Interviewer: How does a nanobody hold a surface where charged side chains sit among small nonpolar ones and loop backbone? That is the problem posed by this helix-turn-helix domain-containing protein from Actinomycetes.

The target sequence is MPADDHRVITRLEALLDERGMTLAALADATGVTVVNLSVLKNNRAKAIRFSTLTAICDALACEPGDVLVLG

The starting nanobody is QVQLVESGGGSVQAGGSLRLSCAASGSTSRILLMGWFRQAPGKEREGVAALLVKVRQPYYANSVKGRFTVSLDNAKNTVYLQMNSLKPEDTALYYCAAQVRPSRKLLDPEEYSYWGQGTQVTVSA

The predicted pose of the binder on its target:
């Protein structure tokens, strides 16, 4: 299988909508740039660091499985 | 373990204001959610406000939006509920609650593991 072939989809946009939260507020809380979060939100990321995933989950009070699913 | 102590309850005339405090102690760095709940006689406990602690994002029940404000003083590990334009229907025993685990229903009392003993708020006509 090609190294970049995957079916991982983020639900970050839905989580932000449910929380009424902006990408800028999440960037501020996590220390992740707005650009990198936008890439993740729009399903253009090829990878995510576990530290980044942890920071997002702490900020949104959610589990990793709320953020990442298989399409 | 997290311990919560509420204060600031009392009696006030309609249109008045009160500020409730909730001092947290113990493993406070693990707290993800803080919430304010209330229970009037003969009614079920209902969510009033919640705070996503790490991002300081507040949530409010529709019945209190624009009148109540939640805030956090990290230095004192204390959450406040500023209640303005109080109405007789706001009369209730008010509880502070906290959770150290993820939750999707921020105003659902079943999502909170740690509770204070409550402080009475009475609003007379």
């Amino acid at each position: 299988m090609p190294a970049d072939d995957h079916r991982v989809i983020t639900r970050l946009e839905a989580l932000l909508d449910e929380r009424g939260m902006t990408l800028a507020a999440l960037a501020d809380a996590t220390g992740v740039t707005v650009v990198n979060l936008s890439v993740l939100k729009n399903n253009r990321a090829k990878a995510i660091r576990f530290s980044t995933l942890t920071a997002i989950c702490d900020a949104l009070a959610c589990e990793p499985g709320d953020v990442l699913v298989l399409g | 373990q997290v311990q919560l102590v509420e204060s600031g309850g009392g009696s006030v005339q309609a249109g008045g204001s009160l500020r409730l405090s909730c001092a947290a102690s113990g493993s406070t760095s693990r707290i993800l959610l803080m919430g304010w709940f209330r229970q009037a006689p003969g009614k079920e406990r209902e969510g009033v406000a919640a705070l996503l602690v790490k991002v300081r994002q507040p949530y409010y029940a529709n019945s209190v939006k624009g009148r109540f404000t939640v805030s956090l003083d990290n230095a004192k590990n204390t959450v406040y509920l500023q209640m303005n334009s109080l109405k007789p229907e706001d009369t209730a025993l008010y509880y502070c609650a906290a959770q150290v685990r993820p939750s999707r229903k921020l105003l659902d009392p079943e999502e909170y593991s740690y509770w204070g003993q409550g402080t009475q708020v009475t609003v007379s006509a």

Designer: It has to suit greasy and polar groups side by side. All structures and binding effects here are computed, and none is experimentally tested. Numbering runs sequentially along each chain, with no antibody scheme. Swaps are always in the binder, and each mutant is compared with the reference, the best design so far.

Interviewer: What comes of Arg56Gly and Gln57Phe in CDR2, with Arg101Pro in CDR3?

Designer: Predicted affinity decreases, and the model finds no reliable pose. Neither arginine has a steady contact in the reference, and Gln57 only grazes target Arg19, Gly20 and Met21, so lost contacts explain little. Glycine and proline may alter the loops' shapes.

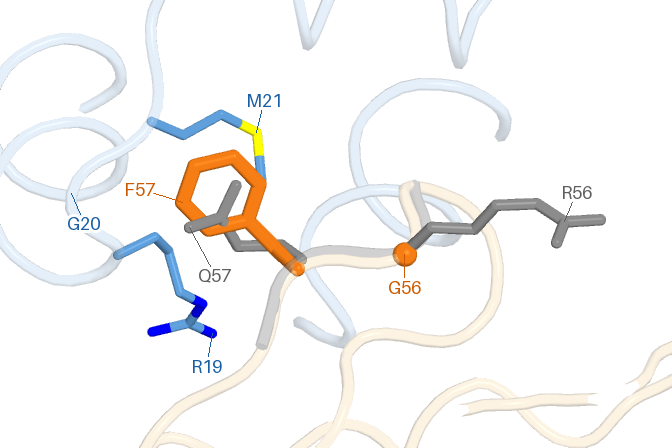
Gln57Phe and Arg56Gly near target Arg19, Gly20 and Met21, with old side chains gray, new ones orange and target residues blue. Here and below, any dashes link polar atoms that lie close in one sampled model; the discussion ignores those that don't recur across predictions.

Interviewer: And Val55Trp with Gln57His, both in CDR2?

Designer: This mutant scores below the reference, with its placement uncertain. Val55 rests against target Met21, Ala29 and Ala59, a nonpolar patch that may be too cramped for tryptophan.

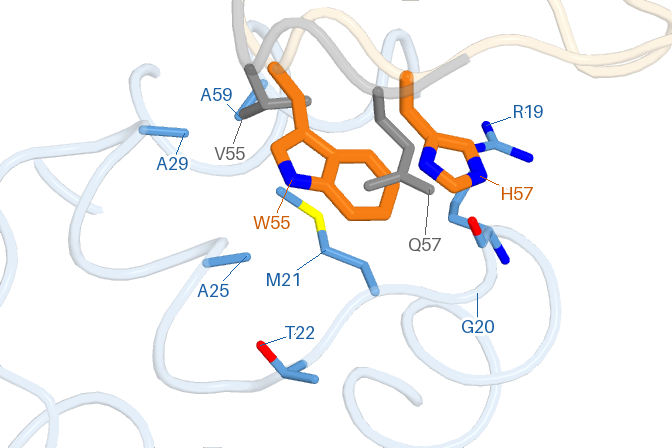
Val55Trp and Gln57His near target Met21, Ala29 and Ala59.

Interviewer: What about Leu52Glu and Tyr59Ile in CDR2, plus Pro102Arg in CDR3?

Designer: The calculation disfavors them and settles on no pose. Leu52 and Tyr59 lie against target Arg19, Tyr59 also hydrogen-bonds to its backbone, and Pro102 covers target Cys62 and Glu63. Isoleucine's side chain cannot make that bond, though any of these swaps could be responsible.

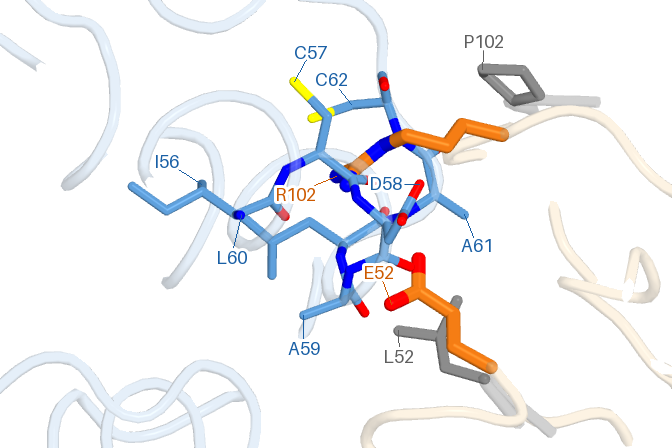
Leu52Glu and Pro102Arg, laid onto the reference pose, near target Ala59, Ala61 and Cys62.

Interviewer: How do Arg101Ile and Leu106Ile fare in CDR3?

Designer: The modelled interaction gets stronger, and this becomes the reference. Position 101 still lacks a steady contact, but Ile106 packs against target Arg19, which leucine only brushed. The backbone of binder Arg104 gains a hydrogen bond to that arginine, and binder Val55 shifts from target Ala59 to Ala25. Isoleucine's branching may fit better, but the swaps are not separated.

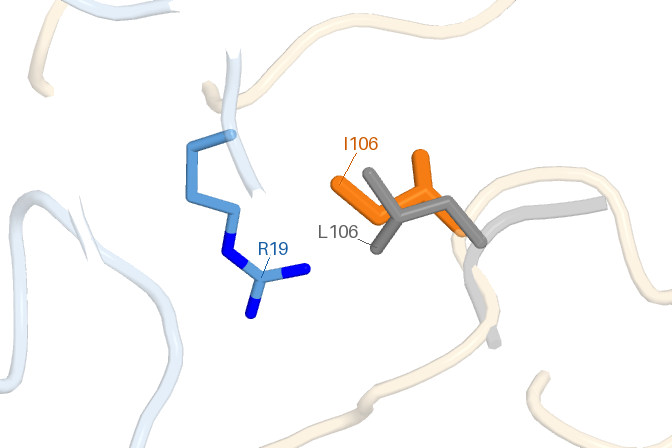
Leu106Ile beside target Arg19.

Interviewer: Suppose we add Lys54Arg and Tyr59Lys in CDR2, and Ser103Val in CDR3?

Designer: Predicted affinity increases, so all three carry forward. Arg54 forms a salt bridge with target Asp58, where lysine only packed. Lys59 trades tyrosine's bond to the target Arg19 backbone for one to the Glu18 backbone, plus a salt bridge with Glu18. Val103 keeps serine's main-chain bonds to target Arg19 and Ala61, and binder Ile106 gains one to Glu18. Pairing positive charges with these acidic residues plausibly helps.

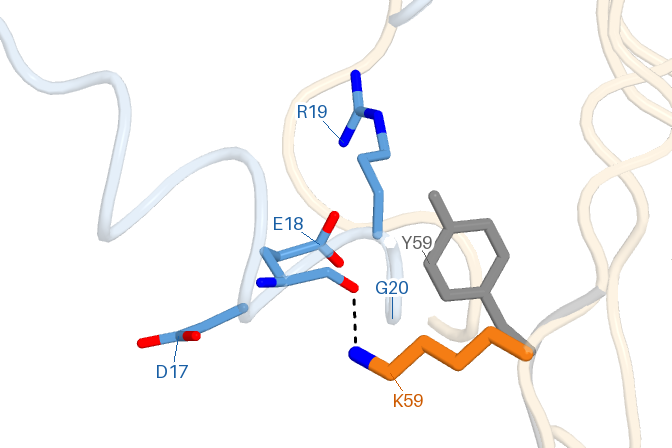
Tyr59Lys near target Glu18 and Arg19, with the old binder laid onto the new pose.

Interviewer: What happens with Leu52Ser in CDR2, and Ile101Ser and Lys105Thr in CDR3?

Designer: The mutant scores far above the reference and replaces it. Leu52 leaned on target Arg19 and Leu60, whereas Ser52 hydrogen-bonds to the backbone of target Ala59. Binder Gln57 moves its backbone bond from target Gly20 to Thr22, and binder Arg54 and Val55 gain packing, although Lys59 loses its salt bridge. Positions 101 and 105 still contribute little direct contact. A small polar residue at 52 may let CDR2 settle closer, but that is an inference.

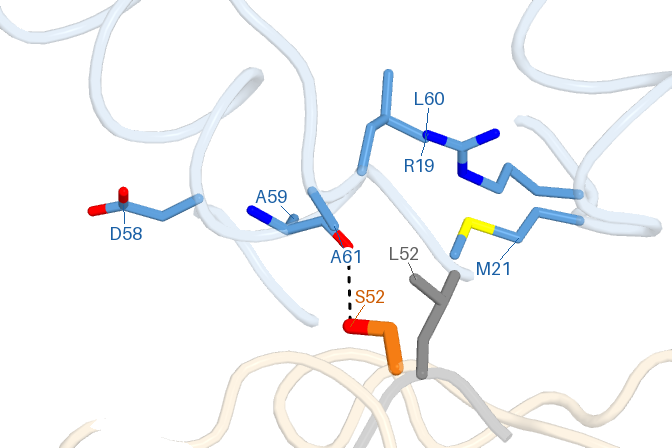
Leu52Ser near target Arg19, Ala59 and Leu60.

Interviewer: Now take Leu32Tyr in CDR1, Val55Phe in CDR2 and Arg104Asp in CDR3.

Designer: By the model, this mutant is much less likely to bind, and it has no dependable pose. Leu32 touches target Ala61, and Val55 fits among target Met21, Ala25, Ala29 and Ala59, so rings may crowd both spots. Arg104 bonds through its main chain, but aspartate brings negative charge toward a largely acidic site.

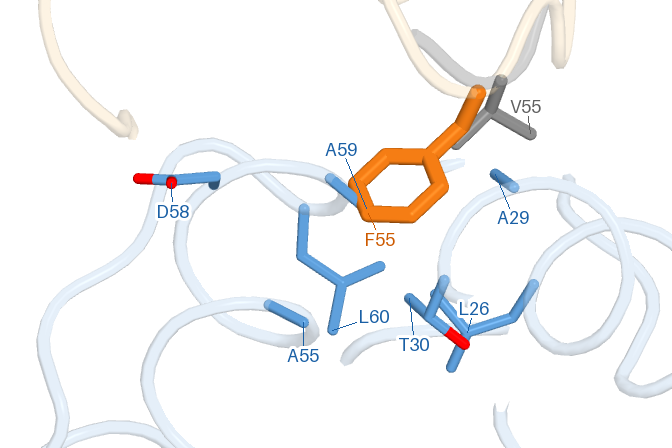
Val55Phe, laid onto the reference pose, near target Ala29 and Ala59.

Interviewer: And Leu32Trp, Ser52Val and Pro102Phe, one in each loop?

Designer: Predicted affinity decreases sharply, and the docking is unresolved. Valine lacks the hydroxyl that Ser52 offers target Ala59. Leu32 and Pro102 both lie against target Ala61, where large aromatics may compete for room.

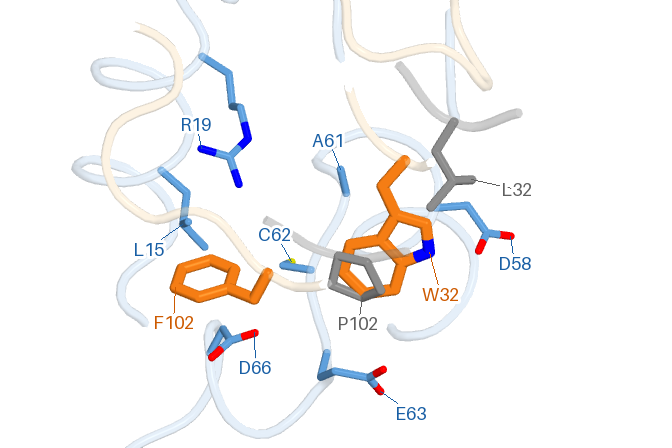
Pro102Phe and Leu32Trp near target Ala61, Cys62 and Glu63.

Interviewer: What of Leu33Phe in CDR1 with Ser52Asn?

Designer: They are strongly disfavored by the calculation, which cannot place the binder with confidence. Leu33 also rests on target Ala61, and phenylalanine is bulkier. Asparagine can hydrogen-bond, but may be too long for serine's place beside target Ala59.

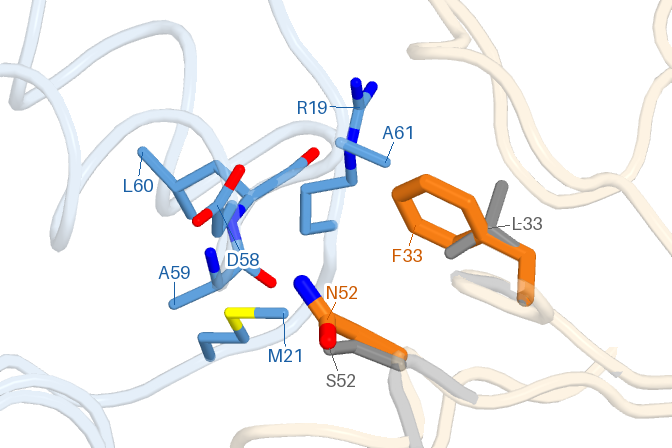
Ser52Asn and Leu33Phe, laid onto the reference pose, near target Ala59 and Ala61.

Interviewer: How about Leu32Phe with Arg104Lys?

Designer: The modelled interaction gets weaker. Phe32 still meets target Ala61, and Lys104 keeps the main-chain bond to target Arg19 while adding a salt bridge with Asp66. Binder Lys59 also reaches the backbone of target Asp17. These contacts do not explain the decline.

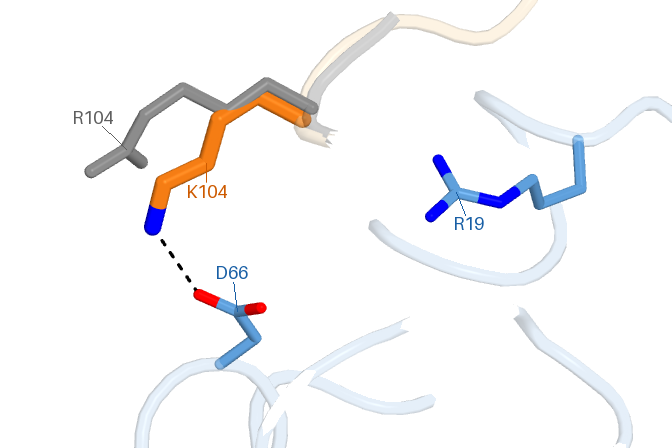
Arg104Lys near target Arg19 and Asp66.

Interviewer: What do Ser52Thr and Thr105Ser do?

Designer: That pair scores below the reference. Thr52 preserves the bond to target Ala59 and adds packing on Leu60, while Ser105 hydrogen-bonds to target Glu18, which threonine merely skimmed. Nothing in the contacts accounts for the drop, and extra ones evidently guarantee no gain.

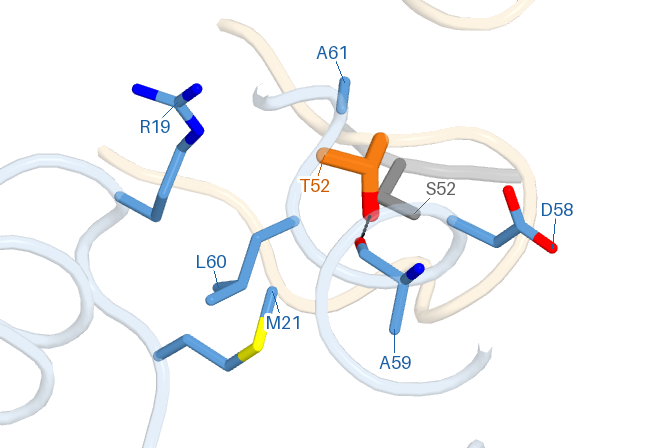
Ser52Thr near target Ala59 and Leu60.

Interviewer: Consider Leu33Trp, Pro102Leu and Thr105Asp.

Designer: Predicted affinity decreases greatly, with no trustworthy pose. Tryptophan may crowd target Ala61, and leucine gives up the rigid proline ring lying along target Ala61, Cys62 and Glu63. Aspartate at 105 could also repel target Glu18.

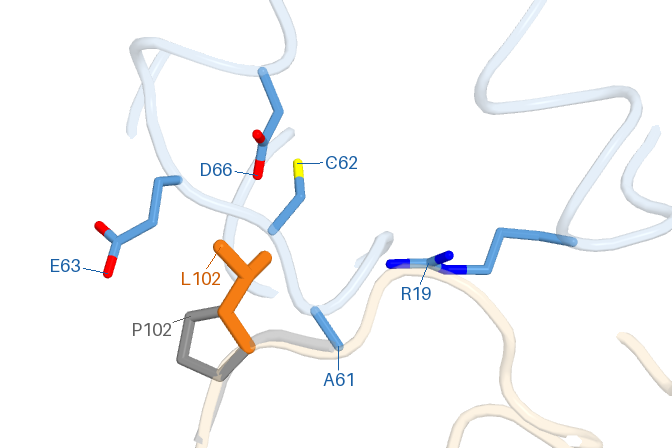
Pro102Leu, laid onto the reference pose, near target Ala61, Cys62 and Glu63.

Interviewer: And Val103Thr with Thr105Tyr, both in CDR3?

Designer: The modelled interaction gets much weaker. Yet Thr103 retains the main-chain bonds to target Arg19 and Ala61, and Tyr105 adds packing against target Glu18. The contacts leave this loss unexplained.

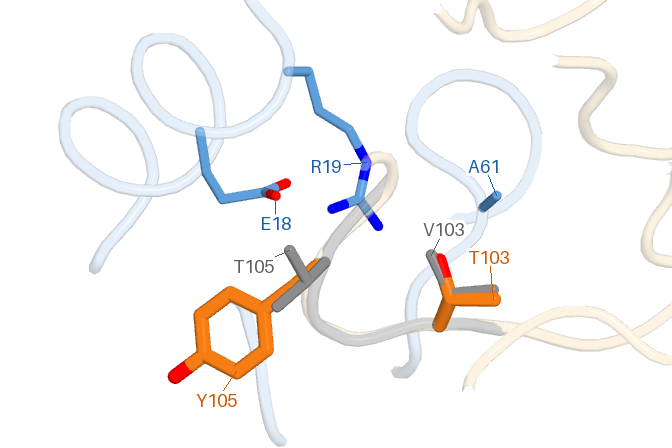
Val103Thr and Thr105Tyr near target Glu18, Arg19 and Ala61.

Interviewer: What follows from Ser52Ala and Arg54Asn?

Designer: This mutant scores far below the reference. Without a hydroxyl, Ala52 loses the bond to target Ala59 and hardly reaches it. Arg54 lay across target Asp58 and Ala59, whereas the shorter, neutral Asn54 only grazes Ala29 and Asp58. Both losses probably matter, in unknown shares.

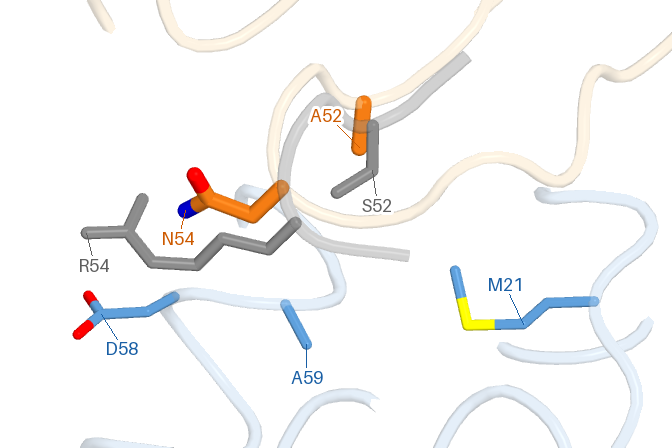
Arg54Asn and Ser52Ala near target Asp58 and Ala59.

Interviewer: How does Leu33Thr go with Pro58Arg in CDR2?

Designer: The calculation heavily disfavors them, and the pose is uncertain. Threonine offers target Ala61 less nonpolar surface than leucine. Pro58 scarcely meets target Gly20, so any role it has may lie in shaping the loop.

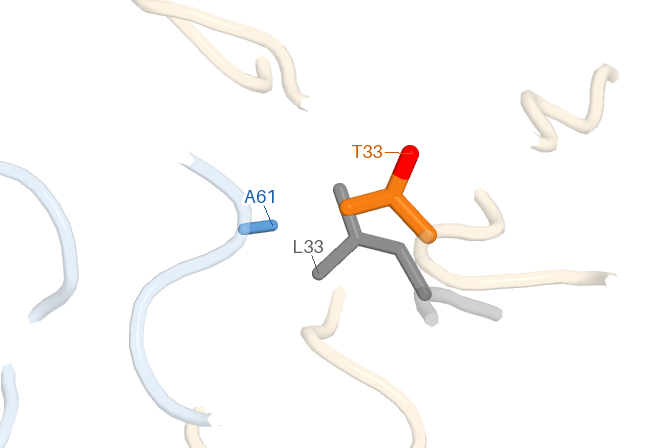
Leu33Thr beside target Ala61.

Interviewer: And Ser52Gln, Gln57Tyr and Lys59Tyr, all in CDR2?

Designer: Binding becomes far less likely, by the model, and no convincing pose emerges. In the reference, Gln57 hydrogen-bonds to target Thr22 and packs against Met21 and Ala25, while Lys59 bonds to the backbone of target Glu18. Tyrosines may not reproduce that geometry, and glutamine may be too long at 52.

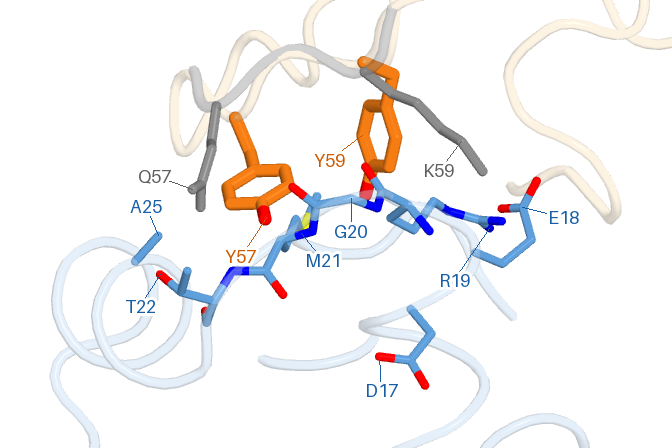
Gln57Tyr and Lys59Tyr, laid onto the reference pose, near target Glu18, Met21 and Thr22.

Interviewer: What about Val103Thr with Thr105Arg?

Designer: Predicted affinity decreases steeply, and the binder's position is in doubt. Val103 supplies main-chain bonds to target Arg19 and Ala61, while Thr105 sits at the edge of Glu18 and Arg19. Both Val103Thr mutants fare poorly, which casts suspicion on it, but each also enlarges position 105.

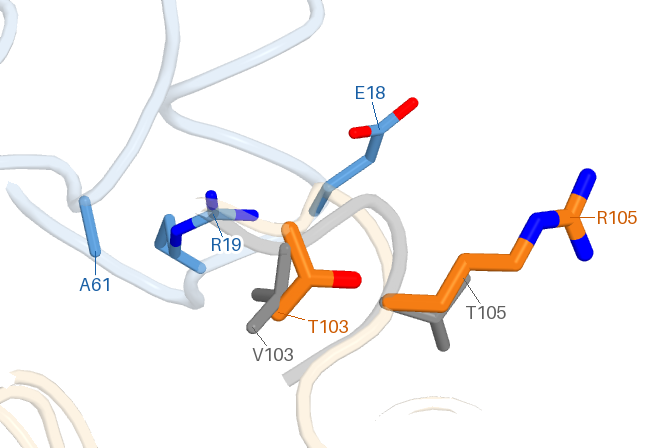
Val103Thr and Thr105Arg near target Glu18, Arg19 and Ala61.

Interviewer: Which design comes out best overall?

Designer: The one carrying Leu52Ser, Lys54Arg, Tyr59Lys, Arg101Ser, Ser103Val, Lys105Thr and Leu106Ile. It scores far above the start, with a confidently predicted interface.

Its sequence is QVQLVESGGGSVQAGGSLRLSCAASGSTSRILLMGWFRQAPGKEREGVAALSVRVRQPKYANSVKGRFTVSLDNAKNTVYLQMNSLKPEDTALYYCAAQVSPVRTILDPEEYSYWGQGTQVTVSA

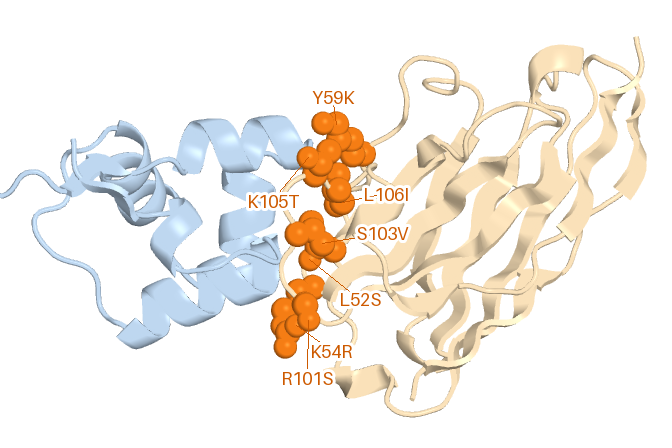
The whole final complex, with the target pale blue, the binder pale orange and side chains that differ from the start as orange spheres.

Interviewer: So what does this target want from a binder?

Designer: The predictions favor compact packing and hydrogen bonds to its backbone. In CDR2, that means a small hydroxyl at 52 for target Ala59, arginine at 54 over Asp58, valine at 55 in the patch around Met21, glutamine at 57 for Thr22, and lysine at 59 for Glu18.

Binder Leu32, Leu33 and Pro102 enclose target Ala61 with modest nonpolar side chains. Val103, Arg104 and Ile106 present their main chain to target Glu18, Arg19 and Ala61, with Ile106 also packing on Arg19.

The predictions disfavor mutants with aromatics at 32, 33, 55, 57 or 102, and those replacing Ser52 or Thr105. An added salt bridge is no assurance of improvement. Since every mutant combines swaps, these preferences remain inferences for any single position.